# Redesigning a nanobody against a cupredoxin-like domain, round by round

The target is the EfeO-type cupredoxin-like domain-containing protein from Leucobacter.

Target sequence: MLAILLSVGLAGCAAGKPPVVPSDDDAKVAVTVRVVDNSFEPSEITIDAGQAVNWVFEGPSSEHDVVADDGSFVSELMRSGSYTHVFTDAGSFDYLCSTHPEMRGNVTVE

Starting nanobody, numbered sequentially from its first residue: QVQLVESGGGLVQAGGSLRLSCAASGYTFDLSRMGWYRQAPGKERELVAGILASVGFPYYADSVKGRFTISRDNAKNTVYLQMNSLKPEDTAVYYCAARQRGEGSKDYWGQGTQVTVSS

Co-folded model of the target and the binder:
């Protein structure tokens, strides 16, 4: 007698990646960060409020993303491409790669 | 300032389970990350699991994915690490860590709790 327990699982707490925030493709880029296997280069940058950062995904092997700790910028996973975010408020903005969480960066906005 | 207190460590046989708790107290309003690191003798401290506080996003080191689950109490200031299918290589001191967002961002660390997994 094989009893299969189907947990009709609406596991309501699948806390996943925050929603993607559309790239600011029209913004004038102040700083470019390379996203490679498995680092952000440079990993720490400082910009002025109103400036934009452009992350350029270069792989070559892995997909990466940028995920802000507060969810204010969230890219899709990409092996290649770019993602741009305008920083309007002063502050310190930590981020990581969702699939490689030791891959970390920071934007300081003055 | 923030104080972090771990509990739930101990001795367990391989294949067993433990649940670690980390209670945060003090000025906890601006914590951006909470999580767990571990350090075995003669090794560097390594990430185990963490959670982004604002959005509730959990993340894991590859070595523990599928075996460990991090969670946060909604009344908050406490994170848990449910550790299942424990292996001798999980033996380490487990540290709770938190990162406070803001100008001059600060990292806070607990005192650590020993987890020992016997074969």
């Amino acid at each position: 007698m094989l009893a299969i327990l189907l947990s009709v699982g609406l596991a309501g707490c699948a806390a996943g990646k925050p929603p993607v925030v559309p790239s600011d493709d029209d913004a004038k880029v102040a700083v470019t960060v390379r996203v490679v296997d498995n680092s952000f280069e440079p990993s720490e940058i400082t910009i002025d409020a109103g400036q934009a950062v452009n992350w350029v995904f270069e792989g070559p092997s892995s997909e990466h993303d940028v995920v802000a700790d507060d969810g204010s910028f969230v890219s899709e996973l990409m092996r290649s491409g770019s993602y741009t975010h305008v920083f309007t408020d002063a502050g310190s903005f930590d981020y990581l790669c969702s699939t490689h969480p030791e891959m970390r960066g920071n934007v300081t906005v003055e | 300032q923030v104080q972090l207190v771990e509990s739930g460590g101990g001795l367990v046989q391989a294949g067993g389970s433990l649940r670690l708790s980390c209670a945060a107290s003090g000025y906890t309003f601006d914590l951006s990350r909470m999580g767990w690191y571990r350090q075995a003798p003669g090794k560097e401290r390594e990430l185990v699991a963490g959670i982004l506080a604002s959005v509730g996003f959990p993340y894991y080191a590859d070595s523990v994915k599928g075996r460990f689950t991090i969670s946060r109490d909604n009344a908050k200031n406490t994170v848990y690490l449910q550790m299942n299918s424990l292996k001798p290589e999980d033996t380490a001191v487990y540290y709770c860590a938190a990162r406070q967002r803001g100008e001059g961002s600060k990292d806070y660390w607990g005192q650590g709790t020993q987890v020992t997994v016997s074969s």

Every structure here is a computed model, and every verdict on binding comes from a predicted interface score, not from a measurement.

Round 1. The replacement was S32->D, in the first binding loop (CDR1) of the nanobody. S32 sat against the target's D69. Predicted affinity fell, and the starting design remained the best design so far. The new D32 lay close to D69, while the neighboring binder residue R33 lost its contact with D69 and leaned on the target's R104 instead. Two negative charges side by side probably repel each other, which would explain the loss.

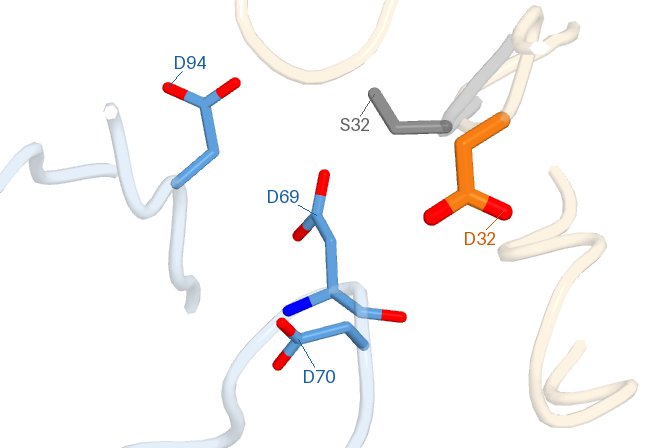
Close-up of S32->D, with the old side chain in gray, the new one in orange and the target's D69, D70 and D94 in blue. Throughout, dashed lines are the polar contacts of just the one model drawn; the description keeps to bonds found in a majority of the models.

Round 2. The replacement was P58->T, at the end of CDR2, where the proline rested against the target's A15. The modelled interface improved, and T58 was carried forward. The threonine made only slight contact with A15, and R33 again reached R104 on the target. Neither change accounts for the gain, so its cause stays open.

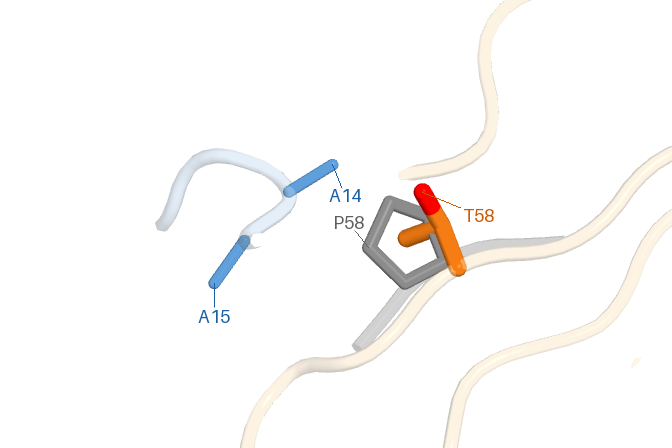
Close-up of P58->T beside the target's A14 and A15, with the old binder laid onto the new pose.

Round 3. The replacement was R99->W, in CDR3. R99 lay against the target's D94 and formed a salt bridge with it. The change was computed to be strongly unfavorable, and R99 stayed. The binder settled differently: W99 moved onto R104, Y37 lost its hydrogen bond to that same arginine, and new contacts formed elsewhere, including a hydrogen bond from S32 to D94. Tryptophan has no positive charge to pair with D94, and that is the likeliest reason for the large loss.

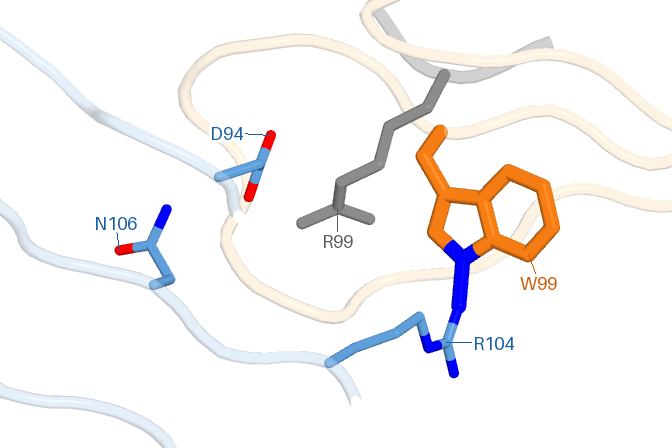
Close-up of R99->W near the target's D94, R104 and N106.

Round 4. The replacement was F57->Y, in CDR2. F57 touched G16, K17, P18 and S98 of the target, a mostly loop-built patch. The variant was expected to be a weaker binder, so F57 was kept. Y57 held all four contacts and added a hydrogen bond to the backbone of S98. On paper that looks richer, so the contacts do not explain the predicted loss.

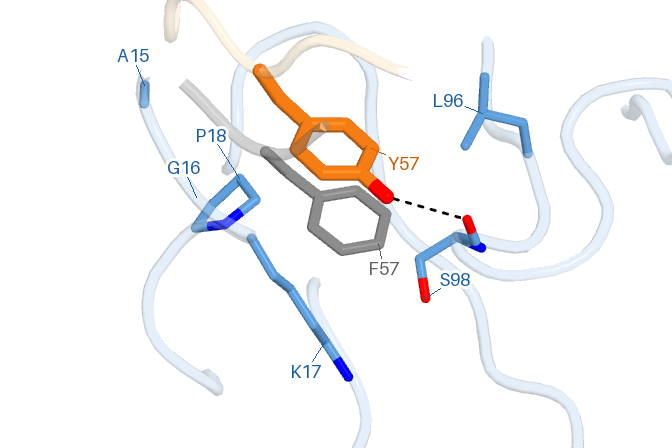
Close-up of F57->Y among the target's A15, G16, K17, P18, L96 and S98.

Round 5. The replacement was S32->R, a return to the CDR1 position of round 1. In the best design so far, S32 both touched D69 and hydrogen-bonded to it. The modelled interface deteriorated, and the serine stayed. R32 made only glancing contact with D69, R33 lost its own contact there, and R99 ended up near the like-charged R104. Opposite charge alone did not rescue this position; the arginine may simply be too large for a spot that suits serine.

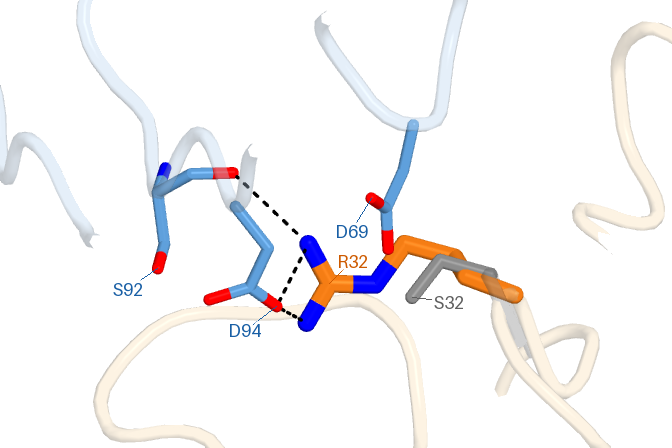
Close-up of S32->R near the target's D69, S92 and D94.

Round 6. Three replacements came together: R33->L + F57->R + Y59->L. R33 touched D69 and R104, formed a salt bridge with D69 and hydrogen-bonded to the backbone of Y95; F57 covered G16, K17, P18 and S98; Y59 lay on L96 and P101. Predicted affinity dropped sharply, and none of the three was kept. The model could not place this variant reliably, so no new contacts can be read from it. Losing the positive charge opposite D69 is a plausible contributor, but the three effects cannot be separated.

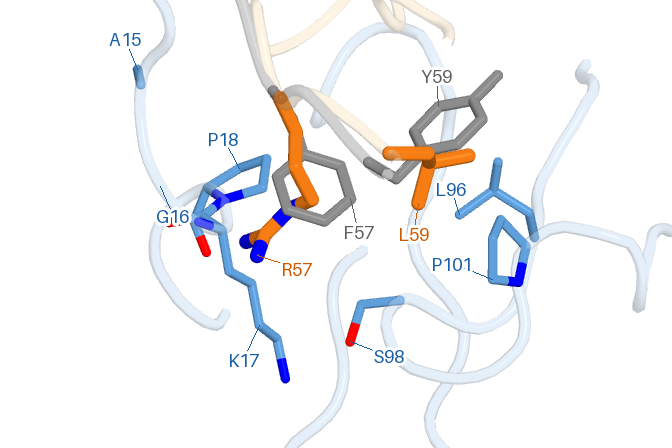
Close-up of F57->R and Y59->L, with the variant laid onto the earlier design's pose near the target's A15, G16, K17, P18, L96, S98 and P101.

Round 7. The replacement was S54->L, in CDR2, where the serine sat against the target's D70. The result was a predicted gain, and L54 joined T58 in the best design so far. The leucine still lay against D70, while R33 lost its contact with D69. A nonpolar side chain beside an acid is not an obvious match; its greater size may cover more surface, but the contacts leave the gain largely unexplained.

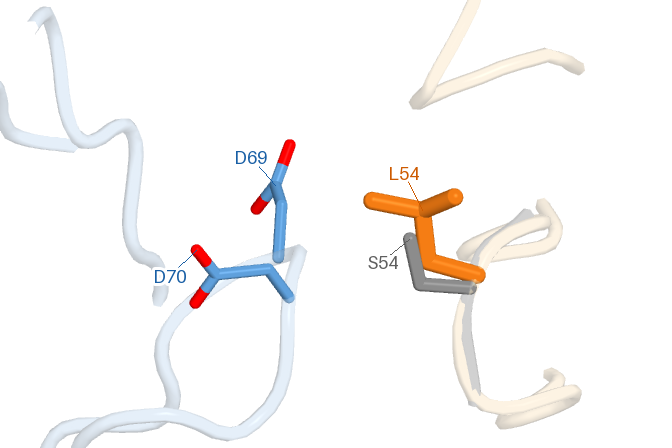
Close-up of S54->L beside the target's D69 and D70.

Round 8. The replacement was G102->N, in CDR3. The backbone of G102 hydrogen-bonded to the target's S92. The prediction hardly moved, and the glycine was retained. N102 held no lasting contact with the target, which suggests that the lost hydrogen bond contributed little on its own.

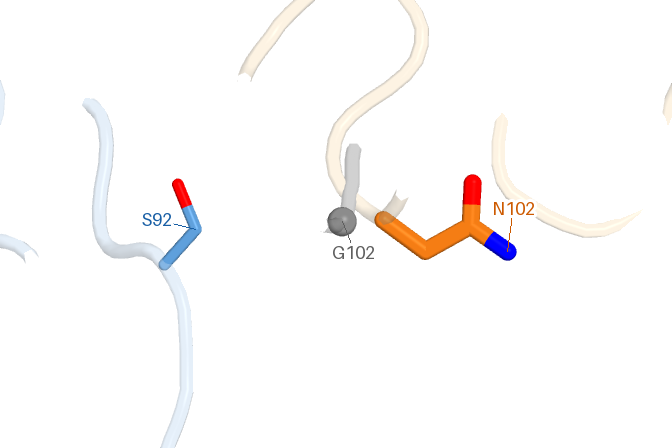
Close-up of G102->N near the target's S92.

Round 9. The replacement was G102->P, at the same position, with the same backbone hydrogen bond to S92 at stake. This variant was computed to be unfavorable, and G102 stayed. Like asparagine, P102 had no lasting contact with the target. Since the two variants lost the same bond, the difference may lie in proline's rigidity, which could disturb the loop.

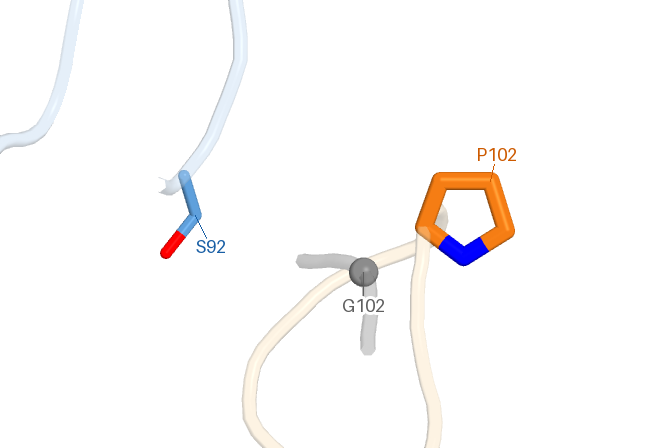
Close-up of G102->P near the target's S92.

Round 10. The replacement was V55->Y, in CDR2, where the valine touched P18 and D70. A large predicted loss followed, and V55 was kept. Y55 held both contacts and added G71, and S32 and R33 both regained contact with D69. The contact list therefore does not show what went wrong; the much bulkier tyrosine may fit poorly here.

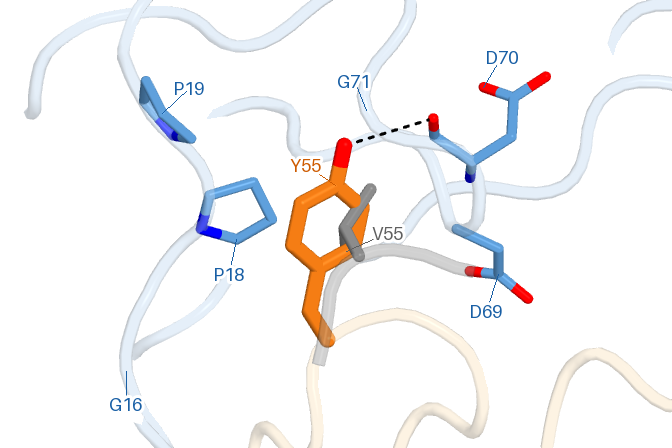
Close-up of V55->Y near the target's G16, P18, P19, D69, D70 and G71.

Round 11. The replacement was F57->W, at the CDR2 position that covers G16, K17, P18 and S98. The variant was expected to bind less well, and the phenylalanine remained. W57 kept all four neighbors and also reached L96. More contact did not bring a better prediction, perhaps because the larger ring system is a strain to accommodate.

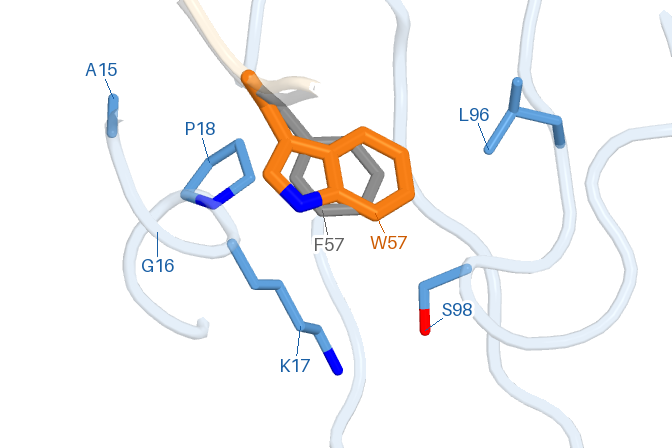
Close-up of F57->W among the target's A15, G16, K17, P18, L96 and S98.

Round 12. The replacement was R99->Y, at the CDR3 position whose arginine forms a salt bridge with D94. Predicted affinity fell, and R99 was retained. Y99 still touched D94 and hydrogen-bonded to it, but L47 lost P101, Y59 lost L96 and S105 lost its hydrogen bond to S92. A neutral tyrosine cannot replace the salt bridge, which probably explains at least part of the loss.

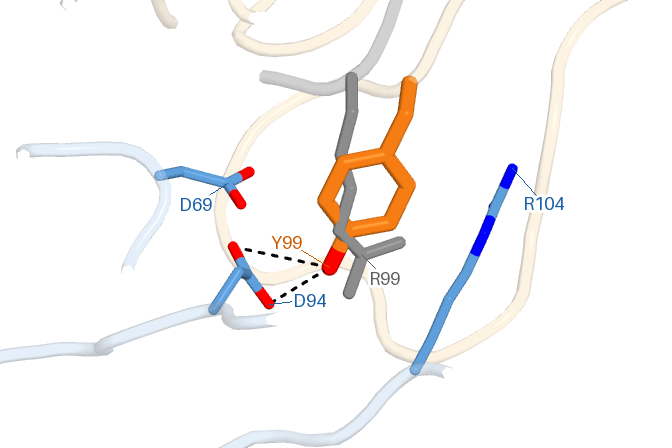
Close-up of R99->Y near the target's D69, D94 and R104.

Round 13. The replacement was L52->F, in CDR2, where the leucine lay against D69. The modelled interface became worse, and L52 stayed. F52 spread over V67, A68, D69 and L96, and S32 gained hydrogen bonds to D69 and D94. Meanwhile V55 lost P18 and R33 lost R104. The larger ring may have won its own contacts by disturbing its neighbors.

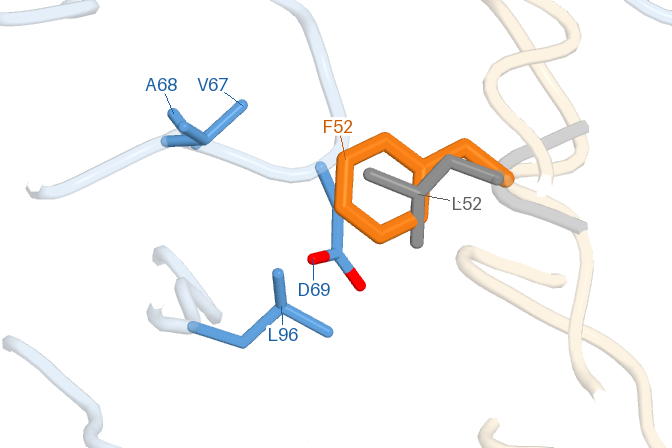
Close-up of L52->F among the target's V67, A68, D69 and L96.

Round 14. Three replacements were combined: R33->Y + G56->N + F57->Y. R33 held its salt bridge with D69 and its hydrogen bond to the backbone of Y95, G56 brushed A15, and F57 covered its usual patch. The combination was computed to be highly unfavorable, and all three original residues stayed. Again the model gave no trustworthy placement, so new contacts cannot be described. Tyrosine lacks the charge to pair with D69, which may matter here, though the trio cannot be untangled.

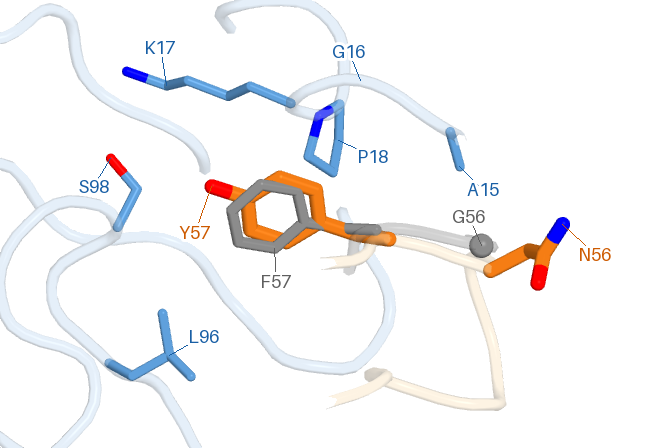
Close-up of F57->Y and G56->N near the target's A15, G16, K17, P18, L96 and S98.

Round 15. Another trio: A53->V + F57->L + G102->N. A53 had no lasting contact with the target, F57 touched G16, K17, P18 and S98, and the backbone of G102 hydrogen-bonded to S92. The variant was expected to be a stronger binder, and all three replacements were carried forward. V53 still touched nothing on the target, L57 kept G16, K17 and S98 but gave up P18, and N102 only grazed S92. S32 and R33 regained contact with D69, and R33 moved off R104. That shift toward an opposite charge could help, but the gain cannot be assigned to any one replacement.

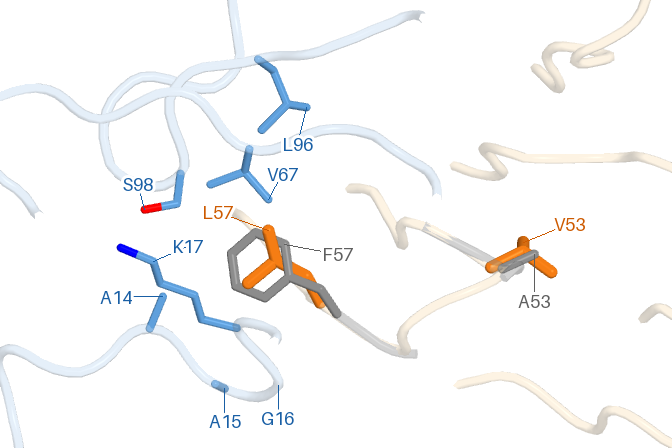
Close-up of F57->L and A53->V near the target's A14, A15, G16, K17, V67, L96 and S98.

Round 16. The replacement was E103->G, in CDR3, where the glutamate had no lasting contact with the target. The prediction was essentially unchanged, and E103 stayed. G103 touched nothing either, consistent with a position that lies outside the interface.

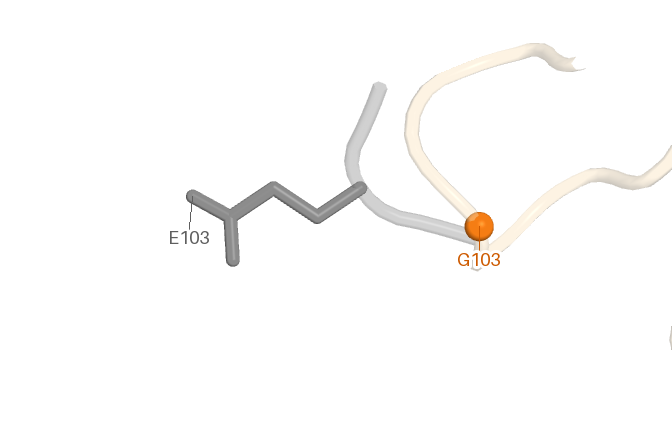
Close-up of E103->G, with the old binder laid onto the new pose and no target residue near enough to be drawn.

Round 17. The replacement was G56->Y, in CDR2, where the glycine brushed A15 and G16. The outcome was a predicted loss, and G56 was kept. Y56 made only light contact with A14, A15 and G16, while L57 lost K17 and S105 lost its hydrogen bond to D94. The bulky ring gained little and may have crowded its neighbor L57.

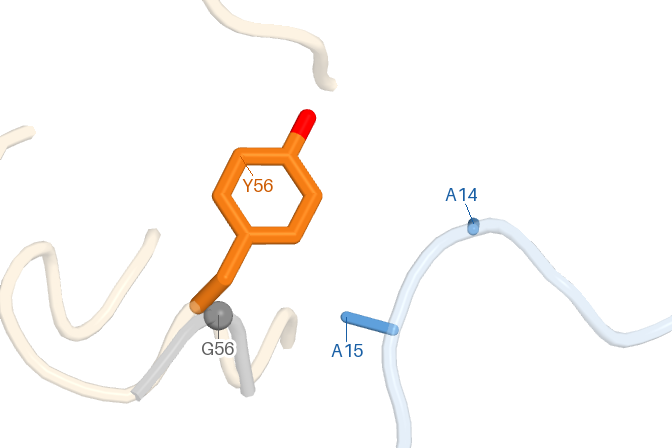
Close-up of G56->Y beside the target's A14 and A15.

Round 18. The replacements were D30->R + L57->F + R99->W. D30 had no lasting contact with the target, L57 touched G16, K17 and S98, and R99 held its salt bridge with D94. The modelled interface deteriorated severely, and none of the three was adopted. R30 touched nothing, F57 recovered P18, and W99 only skimmed R104. Loss of the salt bridge is a likely factor, in line with round 3, though the shares of the three cannot be separated.

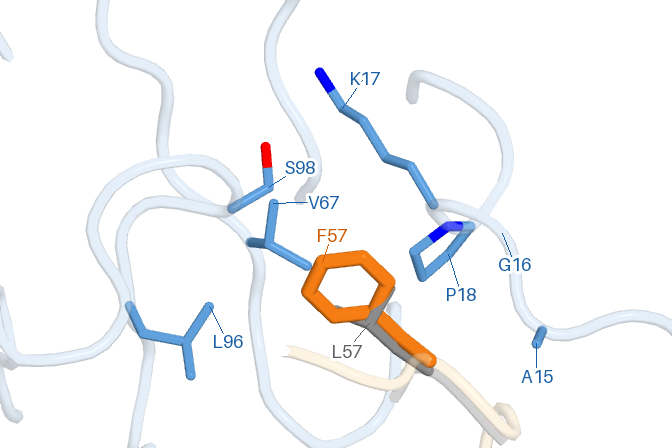
Close-up of L57->F among the target's A15, G16, K17, P18, V67, L96 and S98.

The best design overall is therefore the one from round 15, carrying A53->V, S54->L, F57->L, P58->T and G102->N. It is predicted to be a far stronger binder than the starting nanobody.

Final nanobody: QVQLVESGGGLVQAGGSLRLSCAASGYTFDLSRMGWYRQAPGKERELVAGILVLVGLTYYADSVKGRFTISRDNAKNTVYLQMNSLKPEDTAVYYCAARQRNEGSKDYWGQGTQVTVSS

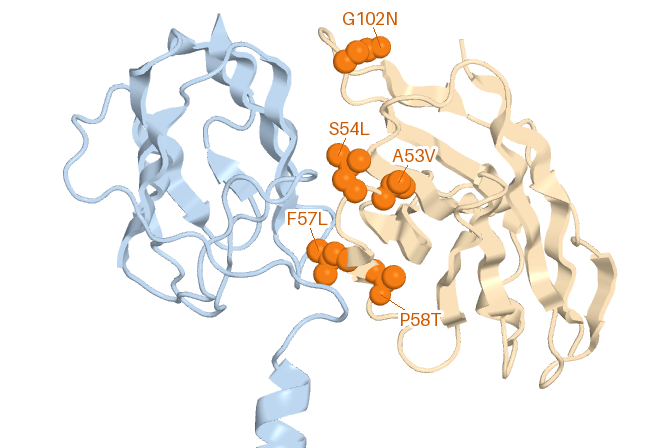
The whole final complex, with the target in pale blue, the binder in pale orange and the side chains that differ from the start shown as orange spheres.

What does this target seem to want? Above all, positive charge facing its acids. In the final model, binder R99 pairs with D94, R33 with D69 and R101 with D70. Both tryptophan and tyrosine at position 99 were predicted to lose. R33 was changed only in combinations, so its importance is likely but not isolated. Beside it, position 32 favors a small, polar serine that can hydrogen-bond to D69; neither aspartate nor arginine did as well.

The CDR2 loop favors nonpolar side chains of moderate size: L52, L54 and V55, with L57 over G16, K17 and S98. Larger aromatics at 52, 55 and 57 were predicted to lose even when they added contacts, though the leucine at 57 was never tested alone. Position 58 favors threonine over proline, and in the final model it shares a backbone-to-backbone hydrogen bond with A15. Position 56 is better left as glycine than filled with tyrosine.

In CDR3, position 102 tolerates asparagine but not proline, and E103 appears free to change to glycine. Overall, the predictions favor keeping the charge pairs, filling CDR2 with modest nonpolar groups, and not treating a longer contact list as proof of a better fit.